Student: The target is HypA, an archaeal hydrogenase maturation factor: MEAMHEMSLALSLLDTIKKSLEGKNVKKLREITIEVGSLAMVNTEQLSFCFSIVAKGEIFSDMKLDIQKKEAVFRCISCLREVSSEELLSNCSFCGSSMEFISGDELILKRIKAEVEDA

The starting nanobody is: QVQLQESGGGLVQAGGSLRLSCAASGNIFSIYRAGWYRQAPGKEREFVASILGPRITFYADSVKGRFTISRDNAKNTVYLQMNSLKPEDTAVYYCAVRDPPLFQVEPSSYYWGQGTQVTVSS

In silico complex, binder last:
Amino acid sequence: MEAMHEMSLALSLLDTIKKSLEGKNVKKLREITIEVGSLAMVNTEQLSFCFSIVAKGEIFSDMKLDIQKKEAVFRCISCLREVSSEELLSNCSFCGSSMEFISGDELILKRIKAEVEDA
Amino acid sequence: QVQLQESGGGLVQAGGSLRLSCAASGNIFSIYRAGWYRQAPGKEREFVASILGPRITFYADSVKGRFTISRDNAKNTVYLQMNSLKPEDTAVYYCAVRDPPLFQVEPSSYYWGQGTQVTVSS
Repeated sequence: MEAMHEMSLALSLLDTIKKSLEGKNVKKLREITIEVGSLAMVNTEQLSFCFSIVAKGEIFSDMKLDIQKKEAVFRCISCLREVSSEELLSNCSFCGSSMEFISGDELILKRIKAEVEDA
Repeated sequence: QVQLQESGGGLVQAGGSLRLSCAASGNIFSIYRAGWYRQAPGKEREFVASILGPRITFYADSVKGRFTISRDNAKNTVYLQMNSLKPEDTAVYYCAVRDPPLFQVEPSSYYWGQGTQVTVSS
């Protein structure tokens, strides 16, 4: 289950890259920057490995995958304070009320550095 | 894209129970993040409960111990079991669901259901 999870995500990343490059004559990809939410339940080392397996072809041959982690954001339902954390927060440290999960489960393709061909 | 079908609302006496369902269909593999929100007449929509991944749940203080959010991955359905209902729980209840965590260029928004009325009489 978990190994299939990161493989599925690697394929998703590849598909998202290809869609972003539609209509461009890309010669080489130099760097891909992705953002991984801390509660997206992703093993980033395994994701990197899985991506190296599926990213076939000369355009990927010297590419660097840059993985940036982003903390989750929680908001107190009572005092409305927002708190960022790498770990799950259930209760507000200021007033003790419950927290609402706001963000931190996203997987974002942030940047592609590529060399394009002149036609 | 993703379509949500809510059911299970209705009229119930105080102290009673209801089970809300939100079935997701369309281009969705599984439910990773889902929530229930409610809006009473003249008030802002407020958070009720949410589920993140397989086991992480969050509840508003006003519903803790009375409401339980759950999901059935085989049916792509999210539930809200509402016990010990009070007149103050009267509202339109909305289901919200996000796609599984797949790579995207922009952060996605929730998909929202149409809402289902829950009315708790004294």

With each chain numbered sequentially, how does it sit?

Tutor: All structures and binding effects here are predicted, not measured. In CDR3, Phe103 nestles among target Leu9, Leu13, Ile34, Leu47, Leu107 and Ile108, while Gln104 pairs backbones with target Leu107 and Leu109. CDR2 covers target Phe74, Leu88 and Phe101. Binder Arg33 and Arg98 form salt bridges with target Asp105.

Student: What do Leu102Ala and Gln104Thr, in CDR3, do?

Tutor: The design ranks higher and becomes the template. Ala102 only grazes target Ser12, where leucine rested, and Thr104 keeps the backbone hydrogen bonds. Threonine favors extended strands and may steady that pairing, though neither substitution appears alone.

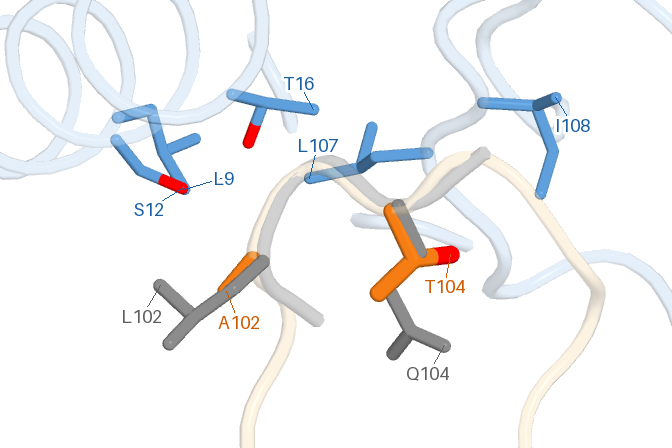
Leu102Ala and Gln104Thr near target Ser12 and Leu107, with old side chains gray, new ones orange and target residues blue. Only one of the repeated predictions is pictured each time, with dashes for its possible hydrogen bonds; some don't hold up in repeat predictions, and the text doesn't count them.

Student: And Ile56Glu and Phe58Leu in CDR2, with Asp99Pro in CDR3?

Tutor: This trial scores below the template. Glu56 keeps target Leu88 but loses Met41, and Leu58 trades target Phe101 for Ser90. Residue 99 makes no lasting contact either way. Reduced hydrophobic cover may contribute.

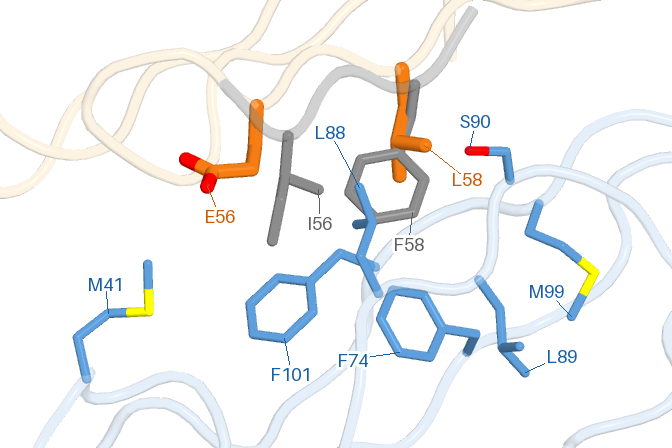
Ile56Glu and Phe58Leu near target Met41, Phe74, Leu88 and Phe101.

Student: What about Arg33Tyr in CDR1, with Phe58Tyr and Phe103Leu?

Tutor: It ranks far lower, with no reliable placement on the target. Arg33's salt bridge to target Asp105 becomes impossible and the pocket-filling residue 103 shrinks, but the blame cannot be divided.

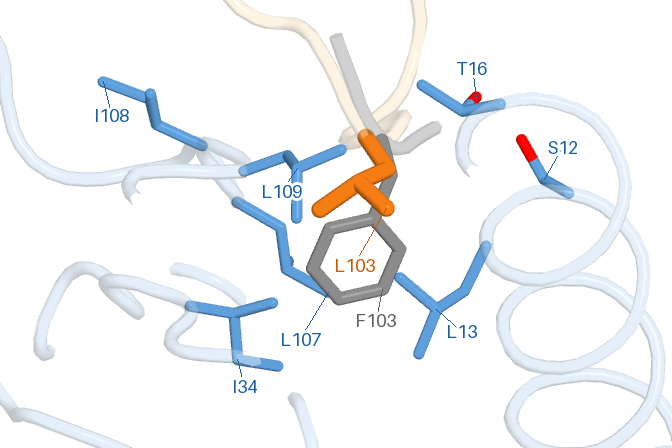
Phe103Leu with target Leu13, Ile34 and Leu107.

Student: Suppose we take just Ile56Glu and Phe58Leu?

Tutor: The pair underperforms in silico, so the earlier drop does not require Pro99. Leu58 touches target Phe101 this time, but Glu56 again loses target Met41, and hydrogen bonds from binder Arg33 to target Ile102 and binder Tyr37 to target Glu100 disappear.

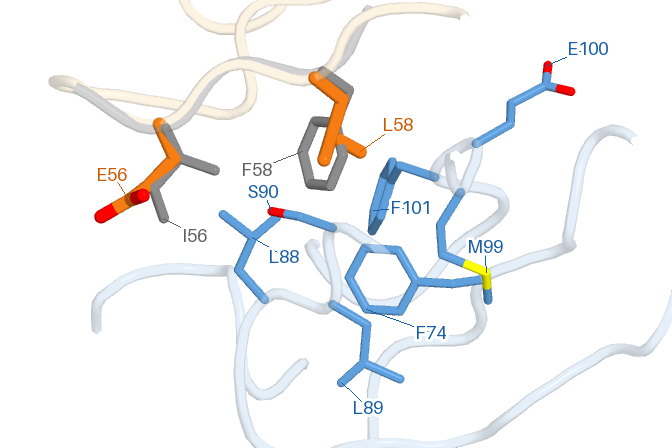
Ile56Glu and Phe58Leu beside target Phe74, Leu88 and Glu100.

Student: How do Tyr32Leu and Arg33His in CDR1 fare with Phe58Asp?

Tutor: By the model, this design is far less likely to bind, and its position is uncertain. In the template, Tyr32 hydrogen-bonds to target Leu39's backbone and Arg33 pairs with target Asp105. Disturbing both while placing a charge against hydrophobic target Phe74 is plausibly too much.

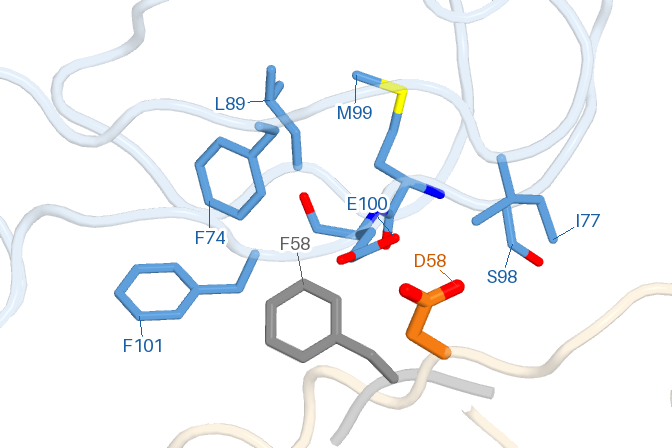
Phe58Asp with target Phe74, Glu100 and Phe101.

Student: And Pro101Tyr, Phe103Leu and Ser108Tyr, all in CDR3?

Tutor: Predicted binding is much weaker. The tyrosines find new contacts, at target Ser8, Leu9 and Ile102. However, Leu103 no longer reaches target Ile34 or Leu47, and binder Thr104 loses its backbone bond to target Leu109. The pocket seems to want a larger side chain.

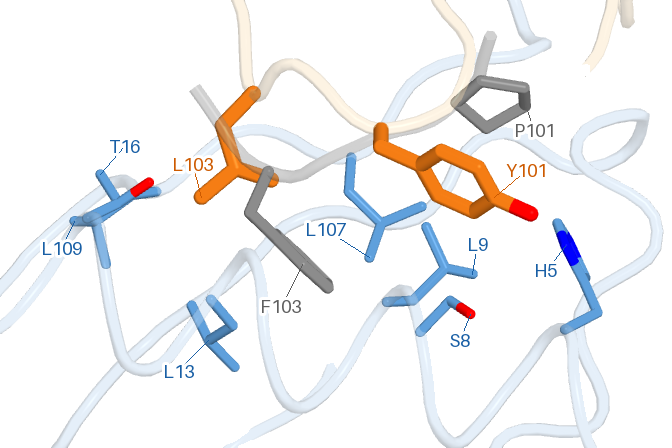
Pro101Tyr and Phe103Leu near target Leu9, Leu13 and Leu107.

Student: What happens with Ile56Arg, Pro101Arg and Thr104Arg?

Tutor: That combination ranks lower. Arg104 preserves the backbone pairing, but Arg56 loses target Met41, and Arg101 merely brushes target Leu107, where proline sat snugly. Long, charged side chains probably suit these greasy surfaces poorly.

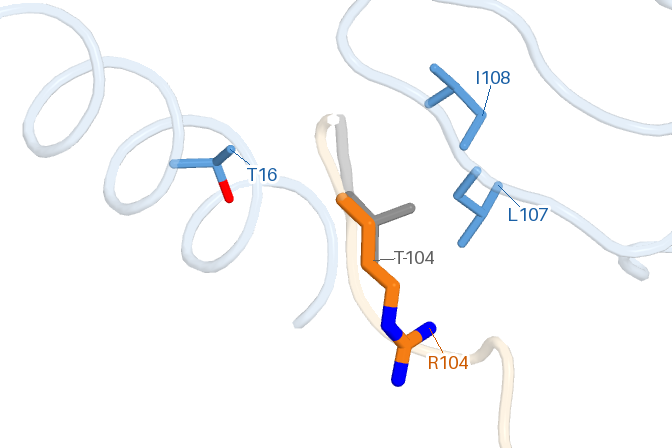
Thr104Arg beside target Thr16, Leu107 and Ile108.

Student: What of Ile56Glu and Phe58Leu with Tyr110Asp, in CDR3?

Tutor: This outperforms the template in silico and replaces it. Glu56 still meets target Leu88, Leu58 meets target Phe74, and binder Pro101 gains target Ala40. Since the CDR2 pair alone ranks lower, Tyr110Asp makes the difference in this background. Neither residue at 110 holds a contact, so the effect may be indirect.

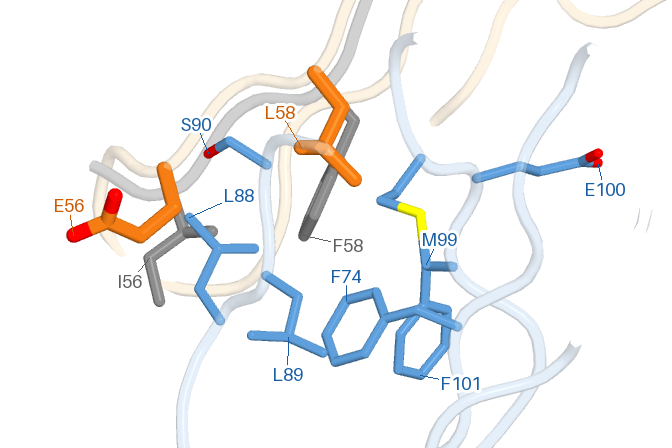
Ile56Glu and Phe58Leu near target Phe74, Leu88 and Ser90.

Student: How about Pro54Ala in CDR2 with Pro101Gly?

Tutor: The design scores far below the template. Ala54 lets go of target Met41, and Gly101 gives up target Ala40 and Leu107. Replacing rigid proline with glycine may also loosen CDR3.

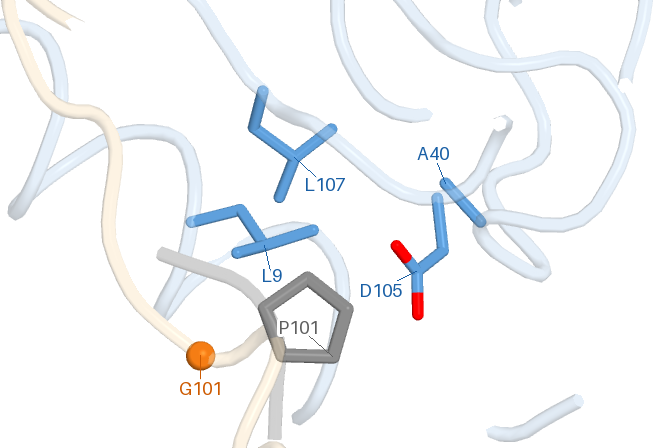
Pro101Gly with target Leu9, Ala40 and Leu107.

Student: And Arg55Ser, in CDR2, with Asp99Pro?

Tutor: The ranking is essentially unchanged, and the template stays. Neither position engages the target before or after, which may explain the tolerance.

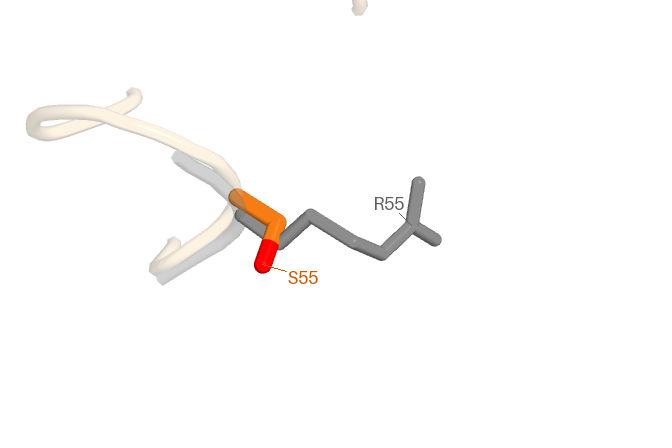
Arg55Ser, with no target residue close enough to draw.

Student: What if Pro54Ala and Arg55Ser accompany Ser108Pro in CDR3?

Tutor: Predicted binding is stronger, and all three enter the template. The contacts don't explain it: Ala54 only skims target Met41, Ser55 stays clear, and Pro108 loses serine's backbone hydrogen bond to target Glu106. Proline might stiffen CDR3, but its share is unknown.

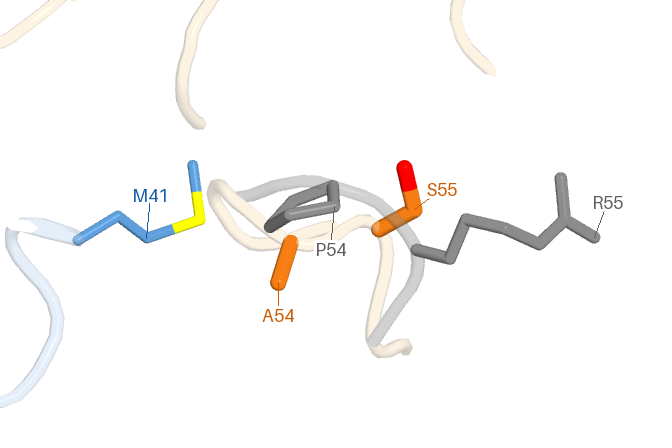
Pro54Ala and Arg55Ser near target Met41.

Student: What do Glu56Asn, Leu58Phe and Asp110Phe give?

Tutor: A design that ranks lower. Asn56 keeps target Leu88, Phe58 loses target Ser90, and binder Pro101 slips off target Ala40, although binder Arg33 and Tyr37 regain hydrogen bonds. Phe110 touches nothing steadily, yet the result fits a preference for aspartate over an aromatic there.

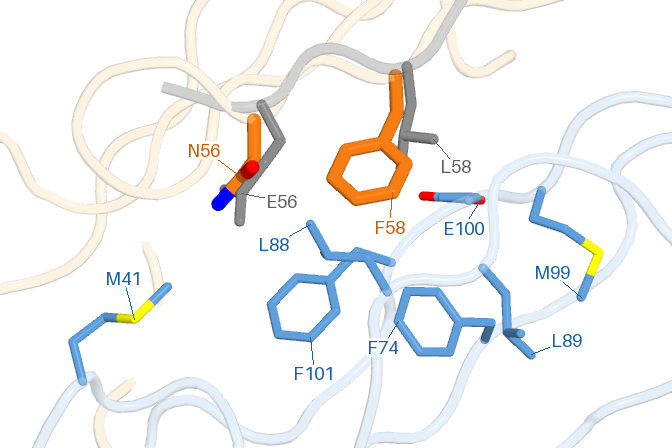
Glu56Asn and Leu58Phe beside target Phe74, Leu88 and Phe101.

Student: And Leu58Phe with Pro101Gly and Ala102Val?

Tutor: It underperforms by a wide margin in silico. Phe58 again drops target Ser90, and Val102 settles against target Ser12. Gly101 loses its hold on target Ala40 and Leu107, and binder Pro107 leaves target Ile108. Both Gly101 designs fall steeply, making glycine the main suspect.

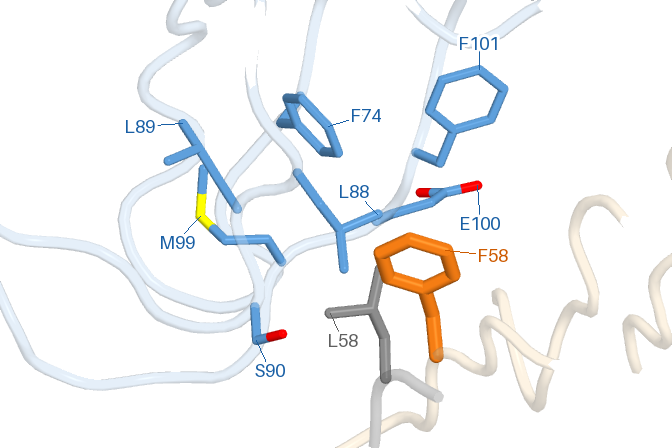
Leu58Phe among target Phe74, Leu88 and Phe101.

Student: What about Pro101Arg with Ala102Glu?

Tutor: By the model, they make binding less likely. Arg101 hydrogen-bonds to target His5 and the backbone of Ala40 but abandons target Leu107, while Glu102, like alanine, makes only glancing contact. The polar gains apparently cannot replace proline's fit.

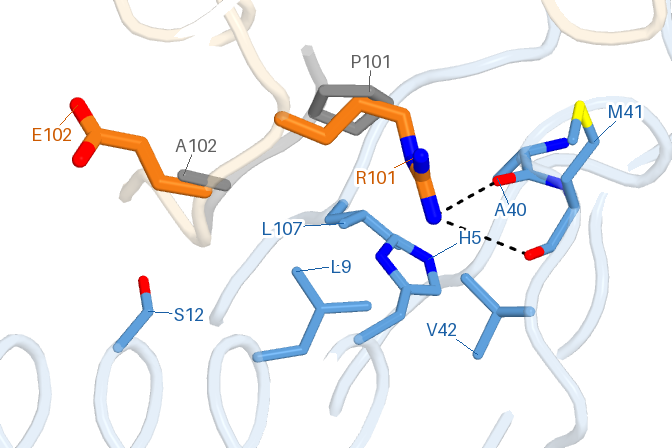
Pro101Arg and Ala102Glu near target His5, Ala40 and Leu107.

Student: And Leu52Ile in CDR2, with Glu106Lys and Pro107Phe in CDR3?

Tutor: This ranks far lower, though the contacts change little. Ile52 retains target Phe101, Lys106 still just brushes target Ile108, and Phe107 keeps target Ile108 and adds target Glu106. Binder Pro101 loses target Ala40, so losing proline or reversing a charge may reshape the loop.

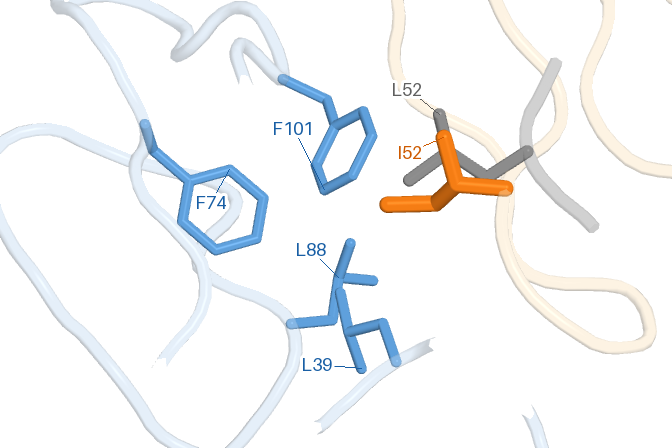
Leu52Ile near target Leu39, Phe74 and Phe101.

Student: Which design comes out best overall?

Tutor: The one carrying Pro54Ala, Arg55Ser, Ile56Glu, Phe58Leu, Leu102Ala, Gln104Thr, Ser108Pro and Tyr110Asp. It ranks far above the start, with a confidently predicted interface: QVQLQESGGGLVQAGGSLRLSCAASGNIFSIYRAGWYRQAPGKEREFVASILGASETLYADSVKGRFTISRDNAKNTVYLQMNSLKPEDTAVYYCAVRDPPAFTVEPPSDYWGQGTQVTVSS

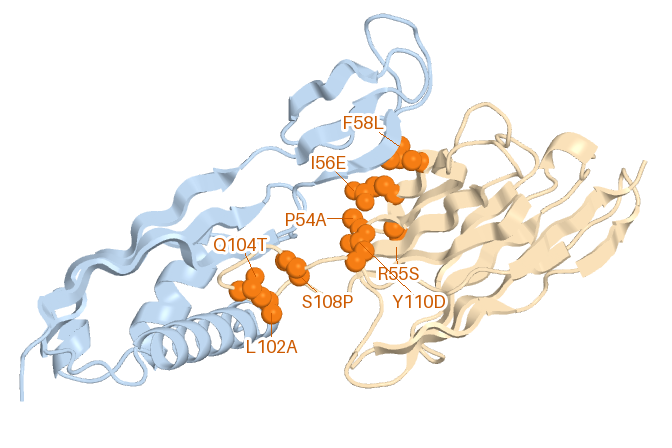
The final complex, with the target pale blue, the binder pale orange and side chains that differ from the start as orange spheres.

Student: So what does this target want from a binder?

Tutor: The predictions favor a large aromatic at binder position 103 for the hydrophobic pocket, proline at 101 against target Ala40 and Leu107, and backbone pairing at 104. They favor keeping Tyr32 beside target Leu39, Arg33 opposite target Asp105, and hydrophobic residues at 52 and 58 over target Phe101 and Phe74. Binder Tyr59, Asp61 and Lys64 supply hydrogen bonds to target Ser98, though no trial varies them. Away from the contacts, aspartate is favored at 110.

Designs that shrink Phe103, replace Arg33, Pro101 or Pro107, or put a charge at 58 all rank lower. Those substitutions always come with others, so each is a warning rather than a proven cause.